A binder for this site on the DUF4926 domain-containing protein faced a problem of mixed chemistry. The site's strands and flanking loops placed aliphatic side chains, which favor burial, beside glutamates, hydroxyl groups and backbone atoms, which are costly to take out of water without a polar partner.

Target sequence: MDIKELDTVVLECDIAESGLAKGDIGAVVQLYSRDAVEVEFVTASGRTQALVTLKPTQIRALGPRDMPAVRQVSVA

Starting binder, a helical miniprotein of 86 residues: MSEAARGILELAMKYAPGFGRHIERLLREGIAEGYLEAAVEARSDEELFRIFREMVSHDPDISEAEAMVGMIQFRYLIRKYRRMLQ

Here is the predicted structure of the unmutated complex.
């Protein structure tokens, strides 16, 4: 899977410590290596929910048949 | 069309073409040029978000999910454009 800077990606696993769940949609903001990419997730208000370093196996590209959904994050 | 708008559209089509099509539409409608110029001059991420949200509020075809991801893409596209000016 070729992941490029600013690709729209979908999380494939939960990341509870960052409040993220499988299906969350974000953008690749930095490529550290073939095995490490930085991905940013935001809430609807534009606040960063998480900025996390992920492996390519933890994400996939958003595809033309995907139906984006929303979920409400917990308040801190 | 201003130099900033042209440059940002080019970067958007290169790096985030889905979002780029929304920008292109808003430029064709005469809406986005001023917002893009203001975004280059924005002094904070909060100001940039406000400009972005007002700009995309004119786009009936952008979904909320697209707008959320687009905000990330927009911020980084503006940063890329600014570096080109250096």
């Amino acid at each position: 899977m070729d992941i490029k800077e600013l690709d729209t990606v979908v999380l494939e696993c939960d990341i509870a410590e960052s409040g993220l769940a499988k299906g969350d949609i974000g953008a690749v903001v930095q490529l550290y290596s073939r095995d490490a990419v930085e991905v940013e997730f935001v809430t609807a208000s534009g606040r960063t929910q998480a900025l996390v370093t992920l492996k390519p196996t933890q994400i996939r590209a958003l595809g033309p048949r995907d139906m984006p959904a929303v979920r409400q994050v917990s308040v801190a | 069309m201003s130099e900033a708008a042209r440059g940002i559209l080019e970067l958007a089509m290169k790096y985030a073409p889905g979002f780029g099509r929304h920008i292109e539409r808003l430029l064709r409608e005469g809406i986005a040029e001023g917002y893009l110029e203001a975004a280059v001059e924005a002094r904070s991420d909060e100001e940039l978000f406000r400009i972005f949200r007002e700009m995309v509020s004119h786009d009936p075809d952008i979904s909320e999910a697209e707008a959320m991801v687009g905000m990330i893409q927009f911020r980084y596209l503006i940063r890329k454009y600014r570096r080109m000016l250096q």

All structures, and all judgments of whether a replacement helped, harmed or preserved binding, were computed rather than measured.

## Round 1: M68I/R75K/Y76R

M68I/R75K/Y76R greatly reduced predicted binding relative to the starting design. All three positions lay on binder helix 5, where M68 had packed against target V42, T43 and A44, R75 had formed a salt bridge with target E40, and Y76 had covered target L6 and V29. The variant could not be placed reliably. A charge facing leucine and valine was a plausible liability, but no replacement was tested alone.

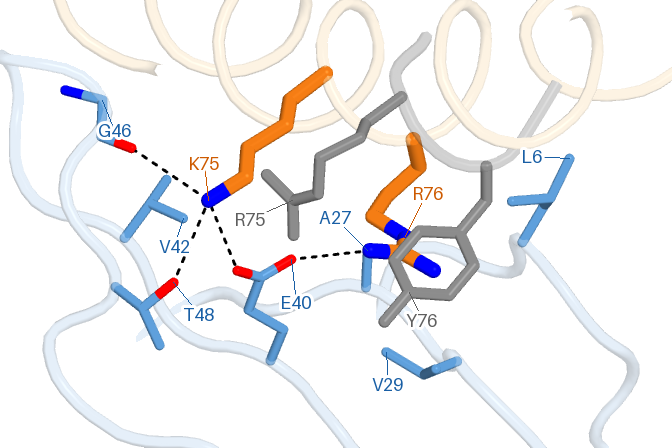
Y76R and R75K near target L6, V29, E40 and V42, with old side chains in gray, new ones in orange and target residues in blue. The close-ups each come from a single predicted structure, whose polar contacts are dashed; a bond that most other predictions lack is treated as absent in the text.

## Round 2: R75F

The predicted effect of R75F was strongly negative. Phenylalanine could not reproduce the salt bridge to target E40, and no dependable binding mode emerged, suggesting that this carboxylate needed a cationic partner.

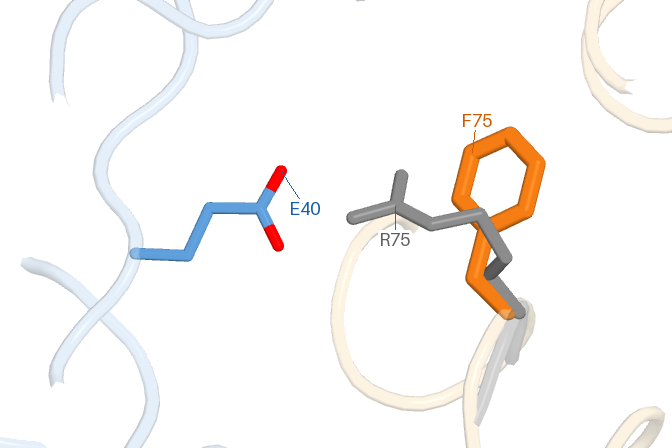
R75F beside target E40, with the variant overlaid on the earlier design's pose.

## Round 3: A16V/Y76M/K80Y

A16V/Y76M/K80Y was computed to be highly unfavorable. A16, in a binder loop, had only grazed target L6, whereas Y76 had rested on L6 and V29 and K80 had paired with target E5. Losing the ring at 76 or the charge at 80 may have mattered, although the new complex was too uncertain to interpret.

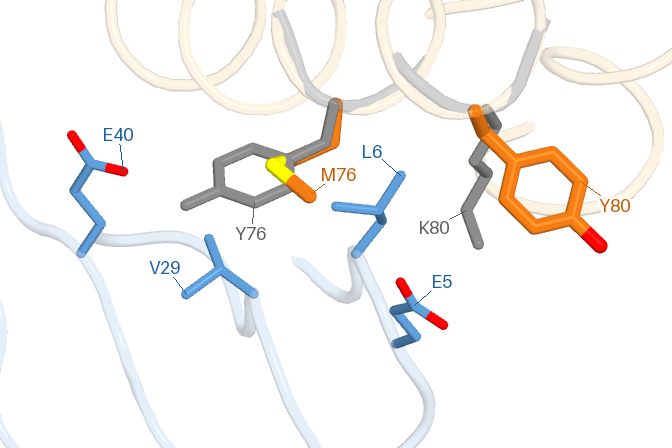
Y76M and K80Y overlaid on the earlier pose, with target E5, L6, V29 and E40.

## Round 4: K14R/A67R/R75K

With K14R/A67R/R75K, predicted binding was improved, and the variant became the running best. Binder positions 14, in helix 1, and 67, in helix 5, had no persistent target contact before or after, while K75 retained the salt bridge to target E40. Lysine could evidently supply the charge, but the contacts did not explain the gain.

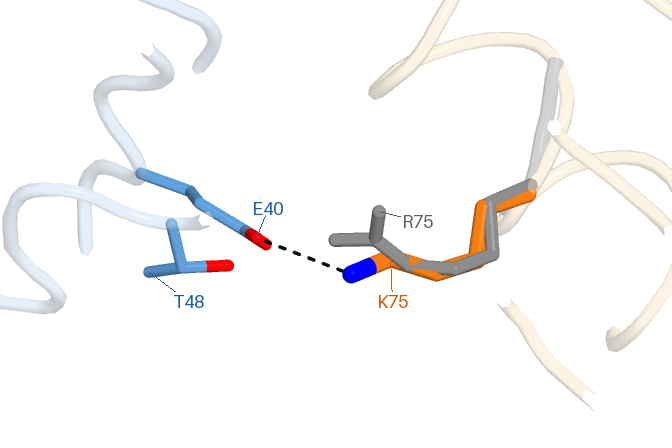
R75K with target E40 and T48.

## Round 5: H22R/A65P

H22R/A65P had a positive predicted effect, and both replacements were carried forward. Position 22, in binder helix 2, made no lasting target contact in either form. In helix 5, A65 had touched only target P68, whereas P65 lay against P68, A69 and V70, and the neighboring binder E64 now reached V70. The proline ring probably fitted this nonpolar loop more fully, although its contribution was not isolated.

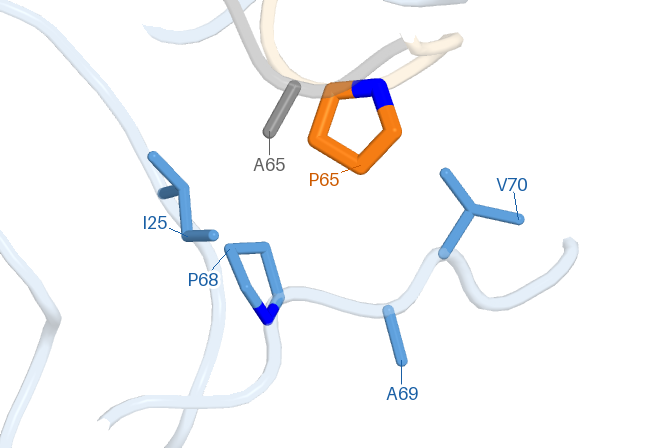
A65P with target I25, P68, A69 and V70.

## Round 6: F52Y/E66A/M68R

After F52Y/E66A/M68R, predicted binding was sharply reduced. Binder F52 and E66 had not engaged the target consistently, but M68 had lain along target V42, T43 and A44. No reliable complex was obtained, so the cost of burying arginine there remained only a likely explanation.

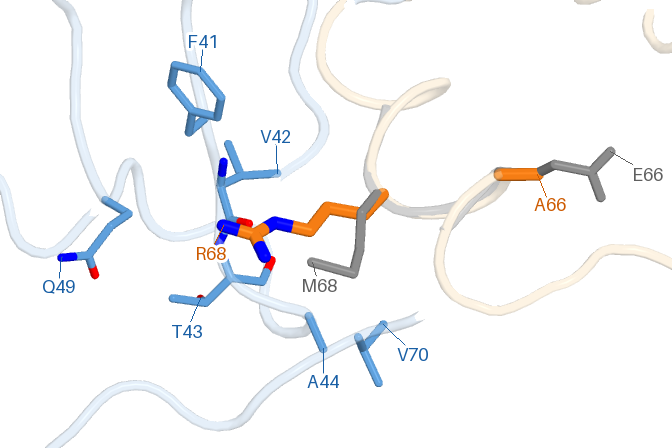
M68R and E66A superimposed on the earlier pose, near target V42, T43, A44 and V70.

## Round 7: R67M/K75R/K80S

R67M/K75R/K80S had a large negative predicted effect, and the binder's placement became uncertain. R67 had merely brushed target A44, and arginine at 75 had already paired with target E40 in the starting design. Serine at 80, short and neutral, could not keep the salt bridge to target E5, making it a reasonable but unproven suspect.

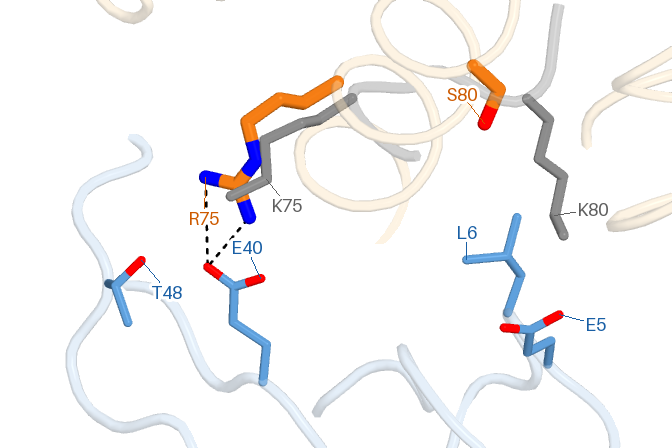
K75R and K80S with target E5, L6, E40 and T48.

## Round 8: E64W/P65L

E64W/P65L was computed to be very unfavorable. Binder position 64 shifted from target V70 to P68, and position 65 left the P68–V70 loop for target I25 and L62. Binder V69 also lost its packing against target I25 and G26, and Q73 its hydrogen bond to target T8. The bulkier pair appeared to push helix 5 out of its seat.

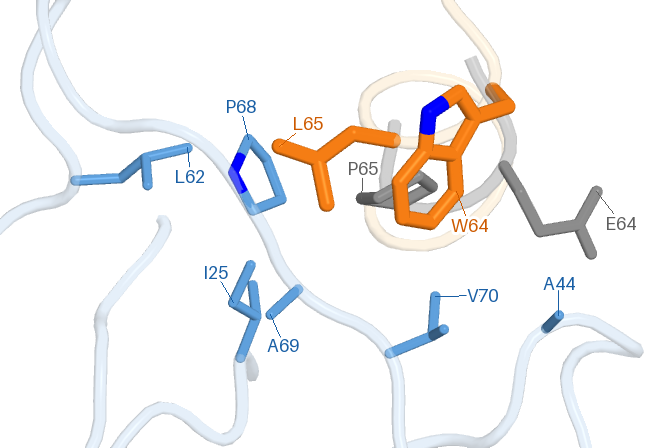
P65L and E64W with target I25, L62, P68, A69 and V70.

## Round 9: P65A/R67A/K75R

P65A/R67A/K75R, which restored three starting residues, left predicted binding much reduced. A65 kept target P68 and A69 but lost V70, and A67 gave up a glancing contact with target A44. R75 still paired with target E40, yet binder Y76 lost the hydrogen bond it made to E40 in the running best, and binder M71 left target G46. Preserving the salt bridge was therefore not enough to preserve the surrounding fit.

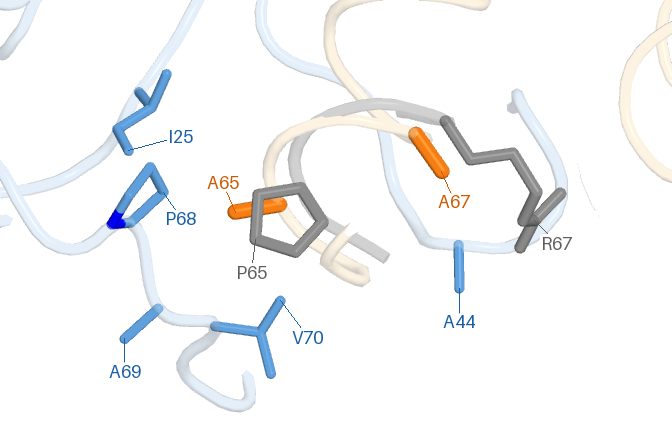
P65A and R67A with target A44, P68, A69 and V70.

## Round 10: K75Y/Y76R/K80H

For K75Y/Y76R/K80H, the predicted effect was strongly negative, and no trustworthy structure resulted. The replacements removed the lysines paired with target E40 and E5, together with the tyrosine that covered L6 and V29 and hydrogen-bonded to E40. Any of these losses could have contributed.

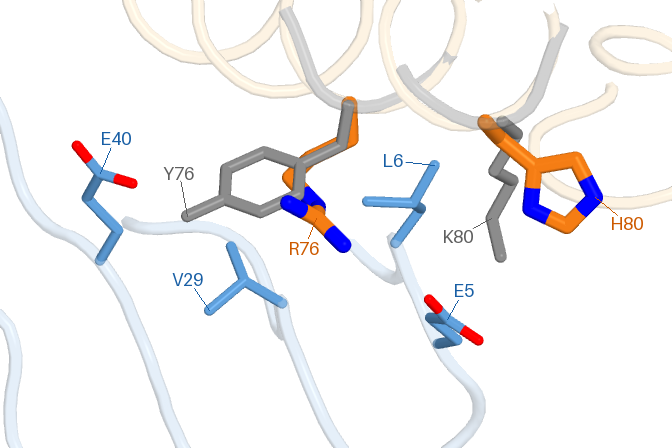
Y76R and K80H laid over the earlier pose, with target E5, L6, V29 and E40.

## Round 11: M71W

M71W greatly improved predicted binding and joined the running best. Methionine at this helix 5 position had touched only target G46. Tryptophan packed against both V42 and G46 and hydrogen-bonded to the G46 backbone. Further contacts formed from binder F49, E64 and I72 to target S45, A44 and G26, respectively. The indole probably suited the site because glycine leaves room for a broad ring, whose NH can also satisfy a backbone carbonyl.

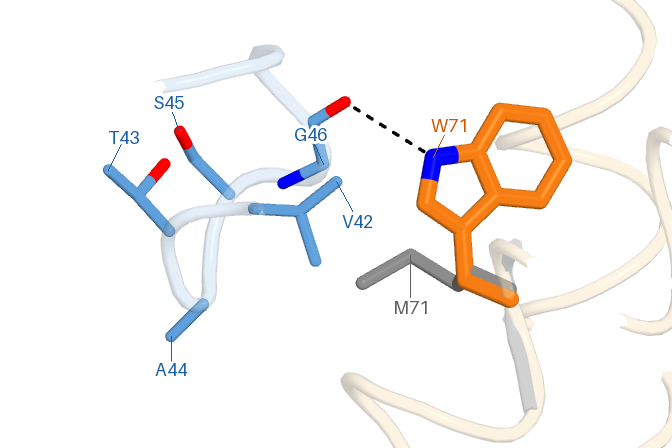
M71W with target V42, T43, A44, S45 and G46.

## Round 12: E64W/I72K

E64W/I72K was computed to be highly unfavorable. Binder E64 had contacted target A44 and V70, and I72 had sat centrally on the strands, against target G26, A27, E40 and V42. The variant had no well-defined orientation. Burying lysine was plausibly costly even near E40, though E64W could also have been responsible.

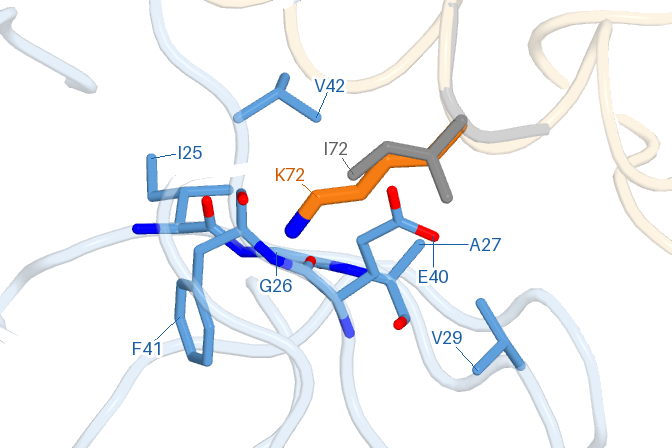
I72K overlaid on the earlier pose, with target G26, A27, E40 and V42.

## Round 13: Y15R/E64K

Y15R/E64K reduced predicted binding substantially. In binder helix 1, Y15 had packed against target E5 and L6. R15 formed a salt bridge with E5 but left L6, and binder K80 lost its packing on E5. K64 retained target V70 but not A44. The new ion pair apparently did not repay the lost packing.

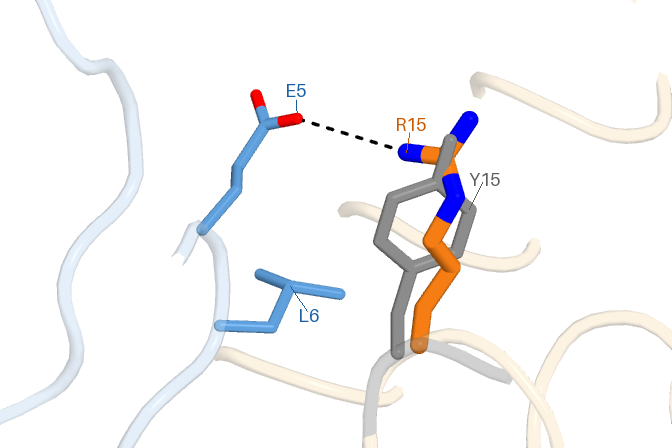
Y15R with target E5 and L6.

## Round 14: E64Y/Y76H

The predicted effect of E64Y/Y76H was large and negative. H76 kept the packing on target L6 and V29 and the hydrogen bond to E40, whereas Y64 kept target A44 but lost V70. Binder P65, M68 and V69 also lost contact with target V70, A44 and I25, respectively. This pattern suggested disruption around position 64, without excluding a cost from the smaller ring at 76.

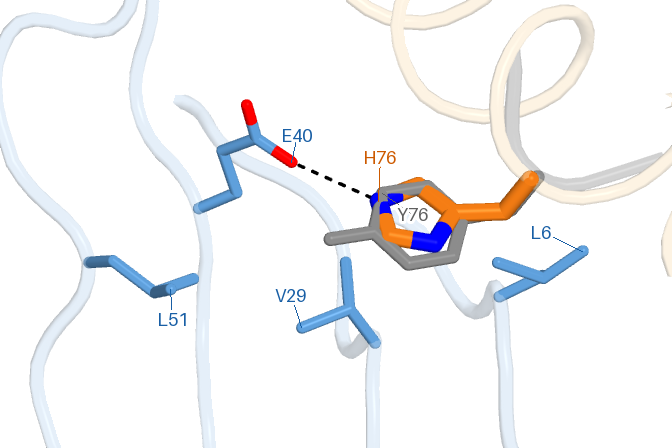
Y76H with target L6, V29, E40 and L51.

## Round 15: V69H

With V69H alone, predicted binding was greatly reduced. Like valine, histidine at this helix 5 position packed against target T8 and I25, and it added a hydrogen bond to T8. The contacts thus did not account for the loss, although a larger, more polar ring may have been harder to bury.

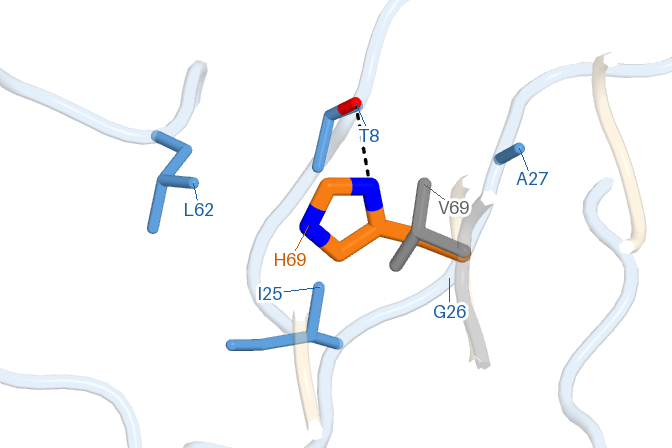
V69H with target T8, I25, G26, A27 and L62.

## Round 16: P65A/M68E/K75R

P65A/M68E/K75R was computed to be strongly unfavorable. A65 retained only target P68. Binder E68 kept the contacts with target V42, T43 and A44 and added a hydrogen bond to the A44 backbone, while R75 maintained the salt bridge to target E40. Elsewhere, binder I72 and K80 lost packing on target G26 and E5, respectively, and Y76 lost its hydrogen bond to E40. Poorer loop coverage and partial burial of a carboxylate were both possible causes.

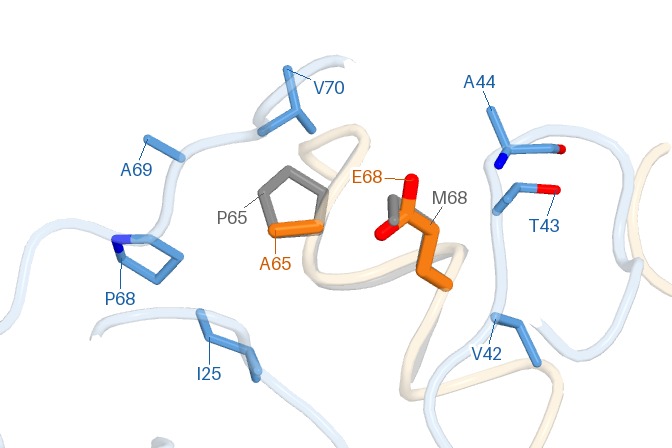
M68E and P65A with target V42, T43, A44, P68, A69 and V70.

## The final design and the target's preferences

The best design overall came from round 11 and carried K14R/H22R/A65P/A67R/M71W/R75K. Its predicted binding was greatly improved over the start, and its interface was modelled with confidence.

Final sequence: MSEAARGILELAMRYAPGFGRRIERLLREGIAEGYLEAAVEARSDEELFRIFREMVSHDPDISEPERMVGWIQFKYLIRKYRRMLQ

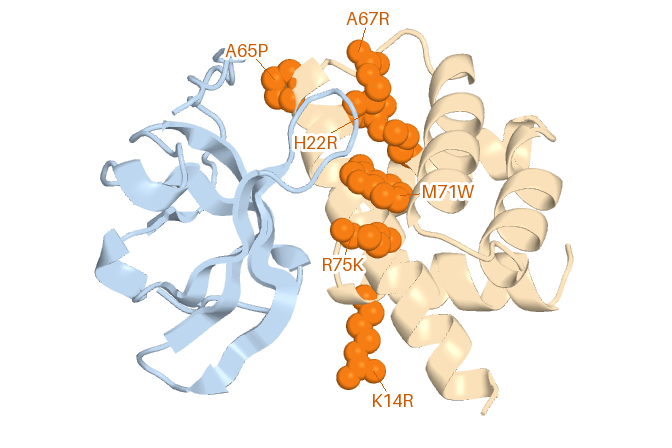
The final complex, with the target in pale blue, the binder in pale orange and side chains differing from the start as orange spheres.

The predictions favored an interface carried by binder helix 5, with a nonpolar center of M68, V69 and I72 over the target strands and adjoining loop. Tryptophan at 71, which combined packing with a backbone hydrogen bond at target G46, was the only gain traced to a single replacement. Proline at 65 appeared to suit the target P68–V70 loop, with E64 alongside. Binder Y15, Y76 and L77 covered target L6, while F49 met target S45 and G46.

Around this center, the favored design paired binder K75 with target E40 and K80 with target E5, although lysine was never compared with arginine at 75 in isolation. Binder Q73 hydrogen-bonded to target T8 and the L6 backbone but, like F49 and L77, was never varied.

The predictions most directly disfavored phenylalanine at 75 and histidine at 69. Combined replacements also argued against charges at 68, 72 or 76, aromatic bulk at 64, and removal of Y15, Y76 or K80. An added hydrogen bond or salt bridge accompanied better predicted binding only where the nonpolar fit was extended too.